A phenylalanine stood out on one helix of the target, a response regulator from Adhaeribacter. Around it lay a tyrosine, leucines and methionines, with basic residues and a proline-containing loop nearby. The binder was an 86-residue helical miniprotein.

Target sequence, possibly one domain of the protein: MPMIPQVFIIDDDEMSCYLTRFMLKLQQAASDIVTYFDAEEALKAIETGLEQGNLPNLILLDLNMPHLDGWEFLDALAPLEEKLTNKLKIFILTSSVDPYDEERSRAYSLVSGFLPKPLSAETANLFKQQFGVNNNE

Starting binder sequence: MSLKEEVIEFRDKVIKFLKEKFSKSNYKQLDQIRAQLLESIDNLEGAEDFIITQIEVLEDKGDENYEELLEEGKELLKKVREEKRQ

Predicted starting complex, target first:
Amino acid sequence: MPMIPQVFIIDDDEMSCYLTRFMLKLQQAASDIVTYFDAEEALKAIETGLEQGNLPNLILLDLNMPHLDGWEFLDALAPLEEKLTNKLKIFILTSSVDPYDEERSRAYSLVSGFLPKPLSAETANLFKQQFGVNNNE
Amino acid sequence: MSLKEEVIEFRDKVIKFLKEKFSKSNYKQLDQIRAQLLESIDNLEGAEDFIITQIEVLEDKGDENYEELLEEGKELLKKVREEKRQ
């Protein structure tokens, strides 16, 4: 089963990041996993990556973060939406599954799903099937 | 002690290490993952994949405090691979 070339985890909670990374590794879902504890740093990486043609295939985004929260991160991406469409997908991965937040997330075209923590083995395998690429090079 | 029981004990040691490393706010998530891991280690192939993954996580942390647990993982991997060859 081919692997996802690159995943960003954007979450200020170190344990949550390790648990998410752990499940992705256990399912052999991703070749490169990059963790950002600060959403502003992730935003800069996306902007730089867009210019250089080097974007993650998948972003796992927490909502509750200091300084720049997940909603503010998504708002900051809105001006770049046309350039990012069909190049990356975002799944919100949050400890608090609130129907209001889930409905709000549907307003963001780059957001493909709204998921509870922890990342399950089933979901990691679905990501592998959906975003995995053949790397027999 | 059976090989499966050794793998389960190793899982629990890694979980304990992660709990010592991180705040109590994450313990529910970690316990949910622990339950999912029990299903994945029902057979020798699953056990091998699990142990390889734990070794990778322990090596990624890069902390001298984990060397003993890392060596336990490596020894257990050898046992699982030997059992698979039978």
């Amino acid at each position: 089963m081919p692997m996802i070339p690159q995943v960003f985890i954007i979450d200020d909670d170190e344990m949550s990041c390790y648990l998410t990374r752990f499940m992705l590794k256990l399912q052999q879902a991703a070749s490169d996993i990059v963790t950002y504890f600060d959403a502003e740093e992730a935003l800069k990486a996306i902007e730089t990556g867009l210019e250089q043609g080097n974007l993650p295939n998948l972003i796992l985004l927490d909502l509750n973060m200091p300084h720049l929260d997940g909603w503010e991160f998504l708002d900051a991406l809105a001006p770049l939406e046309e350039k990012l469409t069909n190049k990356l997908k975002i799944f919100i991965l949050t400890s608090s599954v609130d129907p209001y937040d889930e409905e709000r997330s549907r307003a963001y075209s780059l957001v493909s799903g709204f998921l509870p923590k922890p990342l399950s083995a089933e979901t990691a395998n679905l990501f592998k099937q959906q975003f995995g690429v053949n790397n027999n090079e | 002690m059976s090989l499966k029981e050794e793998v389960i004990e190793f899982r629990d040691k890694v979980i304990k290490f992660l709990k010592e490393k991180f705040s109590k706010s994450n313990y529910k998530q970690l316990d949910q993952i622990r339950a999912q891991l029990l299903e994945s280690i029902d057979n020798l192939e699953g056990a091998e994949d699990f142990i390889i993954t734990q070794i990778e996580v322990l090596e990624d942390k890069g902390d001298e405090n984990y060397e003993e647990l890392l060596e336990e993982g490596k020894e257990l991997l050898k046992k699982v691979r030997e059992e698979k060859r039978q």

All structures and changes in binding were computed, not measured. At each step, a script made one or two replacements in the incumbent, the best binder so far, and the variant was compared with it.

## Step 1: Q29I

Our calculations indicated that Q29I, in the binder's second helix, disfavored complex formation. Isoleucine removed an amide capable of hydrogen bonding, but neither design could be placed reliably on the target, so no contact explained the result. The starting design remained the incumbent.

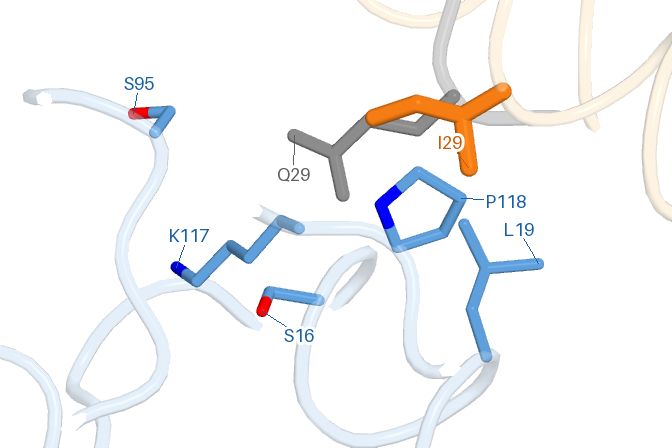
Q29I near target S16, L19, K117 and P118, with the old side chain in gray, the new one in orange and target residues in blue. Only one of the repeated predictions is pictured each time, with dashes for its possible hydrogen bonds; the text follows the consensus of the predictions, so the two can differ.

## Step 2: S25K and L30R

Following S25K and L30R, predicted affinity decreased. The pair added positive charge to a loop and to helix 2, where it also removed a hydrophobic side chain. The binding mode stayed uncertain, and both were dropped.

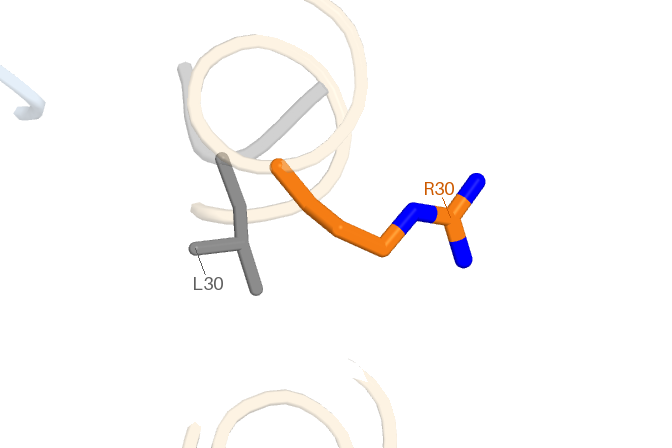
L30R, with the old binder overlaid on the new pose and no target residue near enough to draw.

## Step 3: D60E

In this binder, D60E did not appreciably alter predicted binding. The longer acid, in helix 3, formed a modelled salt bridge with target R21, but the variant did not displace the incumbent.

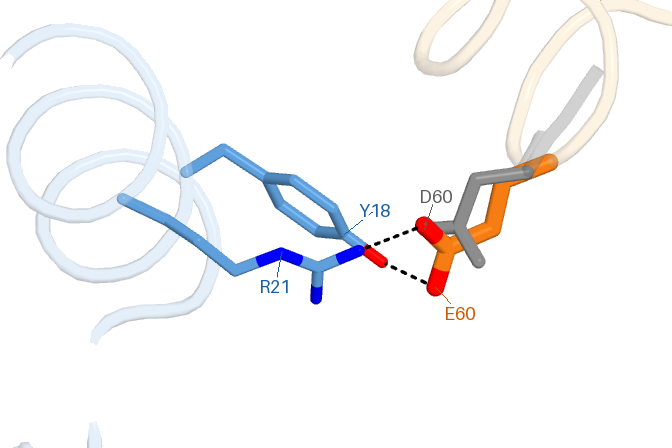
D60E near target Y18 and R21, with the old binder overlaid on the new pose.

## Step 4: L37Y

With L37Y present, modelled binding appeared diminished. Tyrosine brought bulk and a hydroxyl to helix 2, though no dependable complex showed whether either mattered. Leucine stayed.

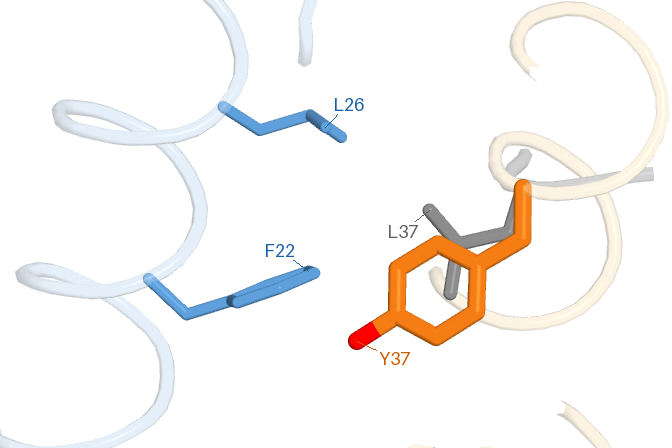
L37Y beside target F22 and L26.

## Step 5: L30Y

The L30Y variant showed reduced predicted binding and was discarded. Both variants lacking this helix 2 leucine had now lost, hinting that an aliphatic side chain suited the position, although their contacts were unresolved.

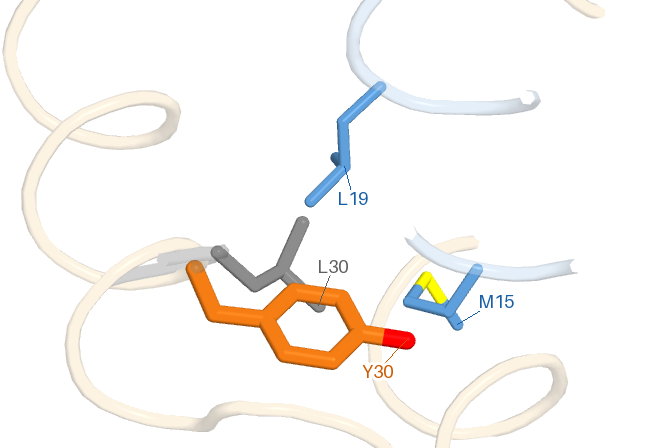
L30Y beside target M15 and L19.

## Step 6: F22R and Q54I

Calculations indicated that F22R with Q54I disfavored association. The binder traded a loop aromatic for a charge and a helix 3 amide for a branched hydrocarbon. Their effects could not be separated or traced to contacts, and neither was kept.

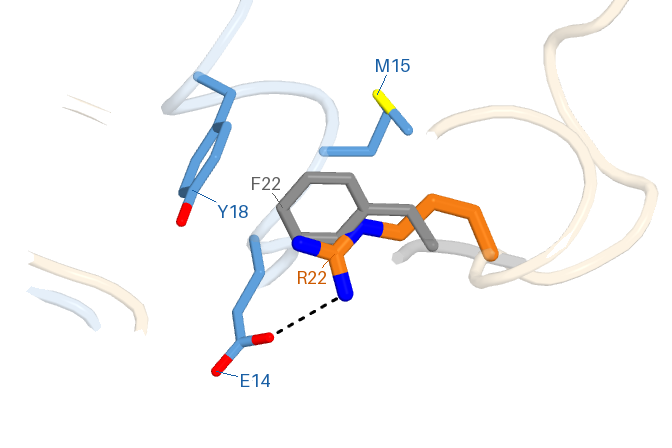
Binder F22R near target E14, M15 and Y18.

## Step 7: F22V and D49E

After F22V and D49E, computed affinity fell below the incumbent's. The binder's loop again lost its phenylalanine, a possible common cause with step 6. However, an acid in helix 3 was also lengthened, and the docking remained doubtful.

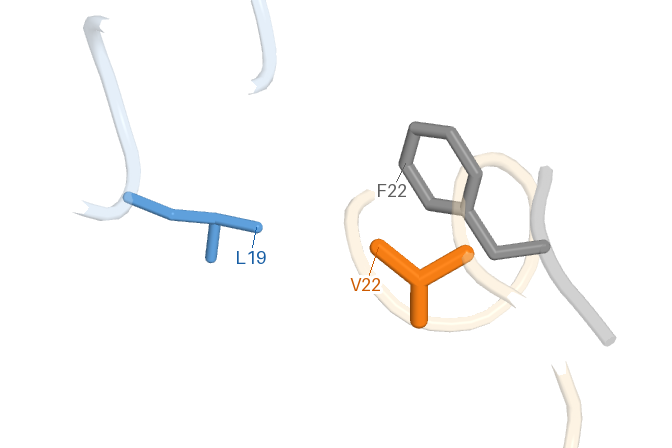
Binder F22V near target L19, with the old binder overlaid on the new pose.

## Step 8: Q29D

In the starting binder, Q29D reduced predicted binding. Neither a hydrophobe nor a short acid had matched glutamine here, suggesting that its reach or neutral amide mattered, though no trustworthy geometry confirmed this.

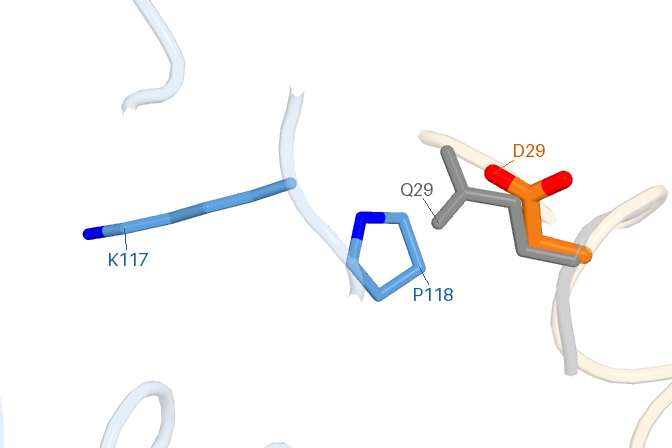
Q29D near target K117 and P118, with the old binder overlaid on the new pose.

## Step 9: S40Q

In the presence of S40Q, predicted binding appeared greatly enhanced. Whereas the serine design had no well-defined placement, the new glutamine in helix 2 rested against target L26. Its longer side chain plausibly reached a surface that serine could not, helping to settle the binder. This variant became the incumbent.

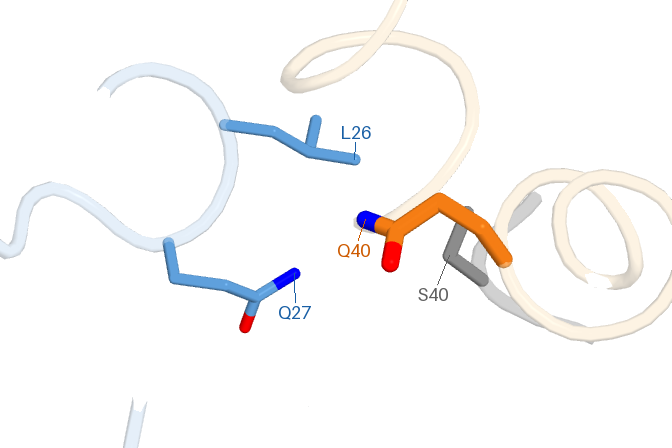
S40Q beside target L26 and Q27.

## Step 10: E56D and D60A

The variant carrying E56D and D60A showed sharply reduced predicted binding and was rejected. In helix 3, position 56 only grazed target K25 with either acid. Binder D60, however, had lain against target R21 and formed a salt bridge with it, while alanine made no lasting contact. Losing that charge pair was the likelier cause, although it was not tested alone.

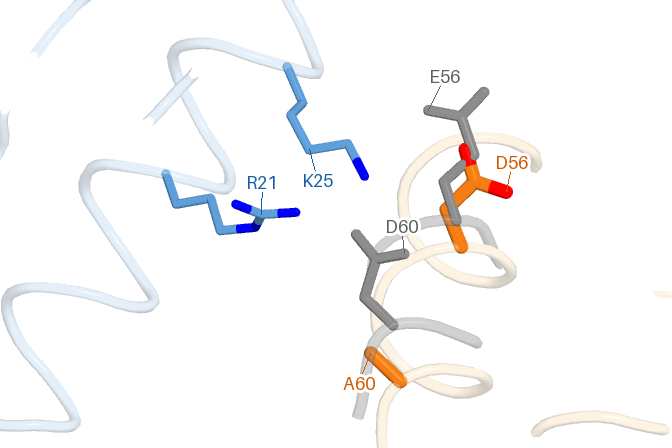
D60A and E56D with target R21 and K25.

## Step 11: Q54L

Our calculations indicated that Q54L strongly disfavored complex formation. The helix 3 glutamine had hydrogen-bonded to target Y18, whereas leucine leaned on target F22.

Elsewhere, binder I33 met target F22, and binder Q40 and D49 gained hydrogen bonds to target Q27 and Q28, respectively. Meanwhile, binder Q40 left target L26, and binder T53 left target K25. The new contacts apparently did not repay those lost, so glutamine stayed.

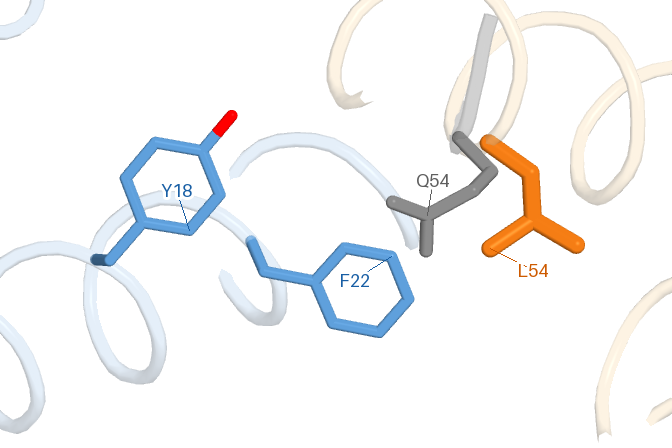
Q54L with target Y18 and F22.

## Step 12: N26K and Q36N

Following N26K and Q36N, predicted affinity dropped steeply. In the incumbent, loop residue N26 had brushed target D13 and M15, and Q36 in helix 2 had hydrogen-bonded to the backbone of target A121. The variant had no reliable placement. Asparagine, one methylene shorter, may have fallen short of that backbone, but the lysine could also have contributed. Neither was kept.

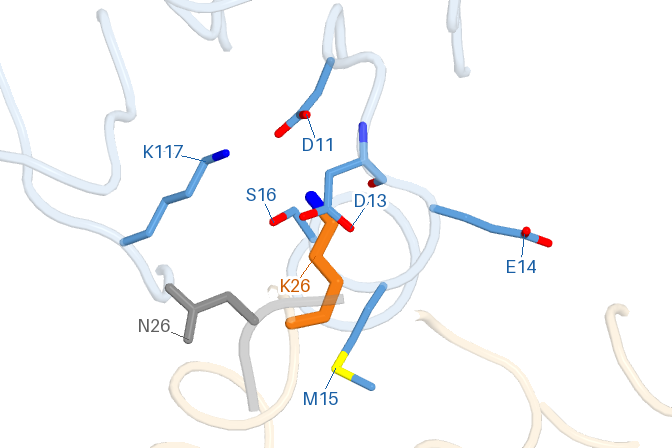
N26K near target D13, E14, M15 and K117, with the variant overlaid on the earlier pose.

## Step 13: D60E

In the binder now carrying Q40, D60E boosted predicted binding. Aspartate had paired with target R21 alone, while glutamate formed salt bridges with both R21 and K25, probably thanks to its extra methylene. The same replacement had been neutral in step 3, so its value depended on the rest of the binder. E60 joined Q40 in the incumbent.

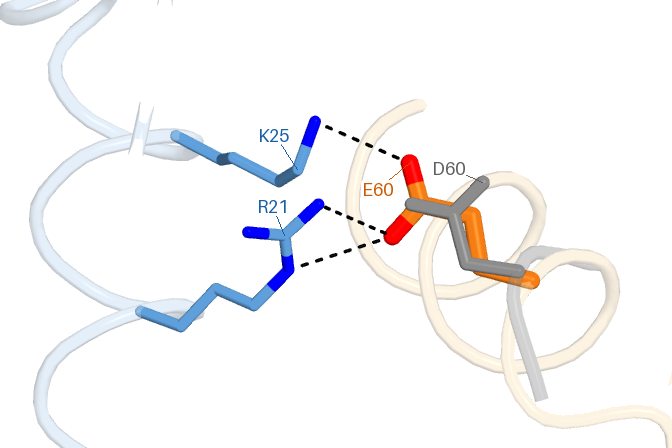
D60E with target R21 and K25.

## Step 14: Q36G and F50N

With Q36G and F50N present, modelled binding appeared severely diminished. Binder Q36 had touched target S120 and hydrogen-bonded to the A121 backbone, while F50 in helix 3 had packed against target F22. The variant could not be docked with confidence and was dropped. Either loss could have been responsible, as could glycine's tendency to destabilize helices.

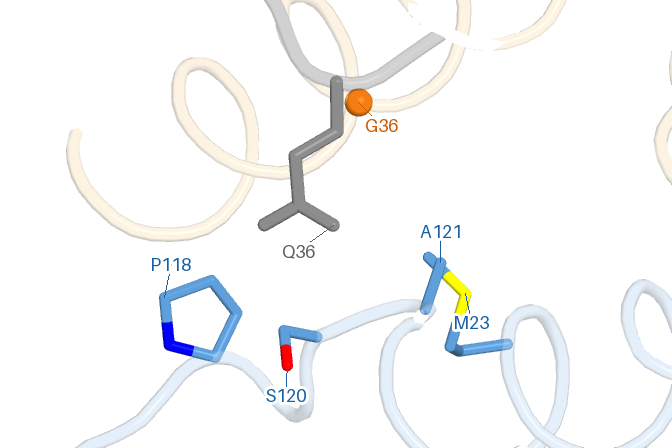
Q36G near target M23, P118, S120 and A121, with the variant overlaid on the earlier pose.

## Step 15: L18I and Q29R

The variant with L18I and Q29R showed much weaker predicted binding and was set aside. Binder L18, in helix 1, had contacted target Y18. Binder Q29 had hydrogen-bonded to target S16 and lain along K117 and P118. No convincing arrangement survived the replacements. A third loss involving position 29 supported a preference for glutamine, though branching at position 18 might also have hurt.

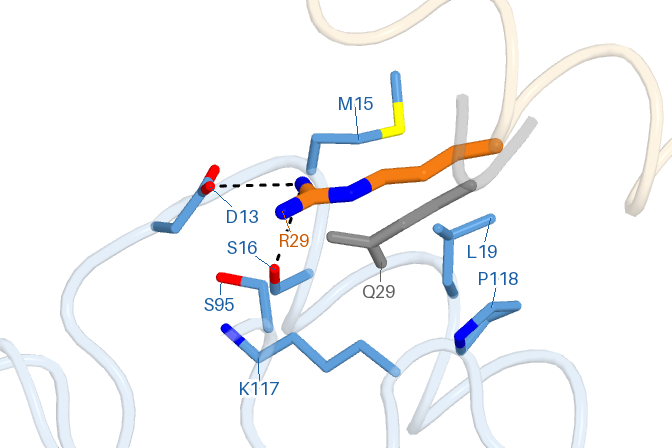
Q29R among target S16, L19, K117 and P118.

## Step 16: L37I

Calculations indicated that L37I strongly disfavored the complex. Both isomers touched target F22 from helix 2. Binder I33 gained contacts with target F22 and M23, and binder D49 a hydrogen bond to target Q28, but binder Q29 lost its bond to target S16. Isoleucine branches nearer the backbone and may have shifted the helix, although the contacts did not clearly explain so large a penalty. Leucine was retained.

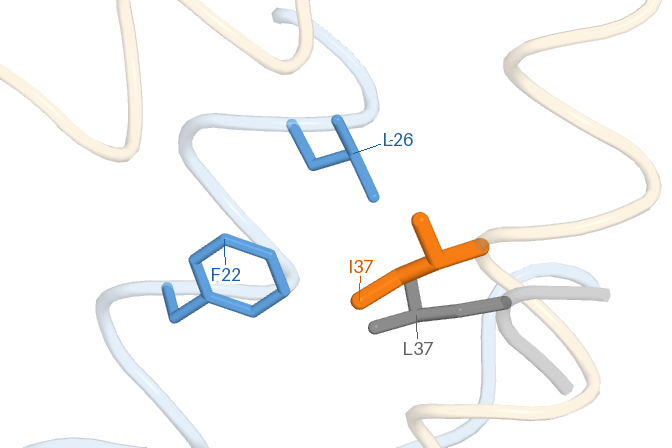
L37I beside target F22 and L26.

## Step 17: I33F and K61M

Following I33F and K61M, predicted affinity increased, and both were kept. In helix 2, I33 had reached only target P118, whereas phenylalanine also met L19, F22 and M23. In helix 3, methionine preserved lysine's contact with target Y18 without the charge.

Binder Q29 gained packing against target S16 and binder V57 against target K25, while binder L37 lost touch with target F22. A ring filling the hydrophobic patch was a plausible explanation, but neither replacement was tested alone.

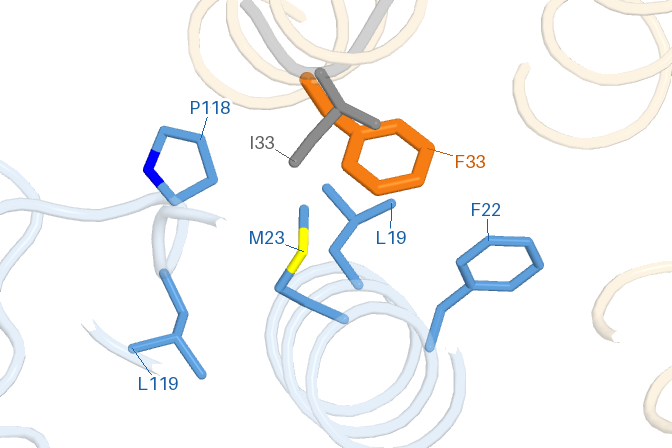
I33F among target L19, F22, M23, P118 and L119.

## The resulting binder and the target's preferences

The best design carried I33F, S40Q, D60E and K61M: MSLKEEVIEFRDKVIKFLKEKFSKSNYKQLDQFRAQLLEQIDNLEGAEDFIITQIEVLEEMGDENYEELLEEGKELLKKVREEKRQ

Its predicted binding far exceeded that of the starting design, and its interface was modelled with confidence.

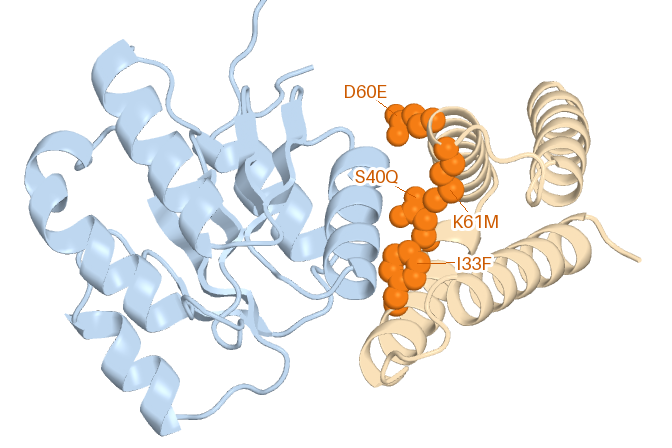
The final complex, with the target in pale blue, the binder in pale orange and side chains that differ from the start as orange spheres.

The predictions favored nonpolar cover for the middle of the site. Binder F33, F50, T53, Q54 and V57 surrounded target F22. Binder L18, F22, V57 and M61 met target Y18, and binder L30 lay against target M15 and L19.

At the edges, they favored polar side chains with reach. Binder Q40, which brought the largest gain, ended up touching target L26 and hydrogen-bonding to Q27. Binder E60 spanned target R21 and K25, binder Q29 bonded to target S16, and binder Q36 rested on target S120.

The predictions argued against isoleucine or aspartate at binder position 29, tyrosine at 30, tyrosine or isoleucine at 37, and leucine at 54. Less directly, paired replacements warned against shortening Q36, removing the acid at 60, or giving up the binder's rings at 22 and 50. Overall, they favored aromatic and aliphatic packing at the center, bordered by glutamines and a glutamate long enough to reach both basic residues.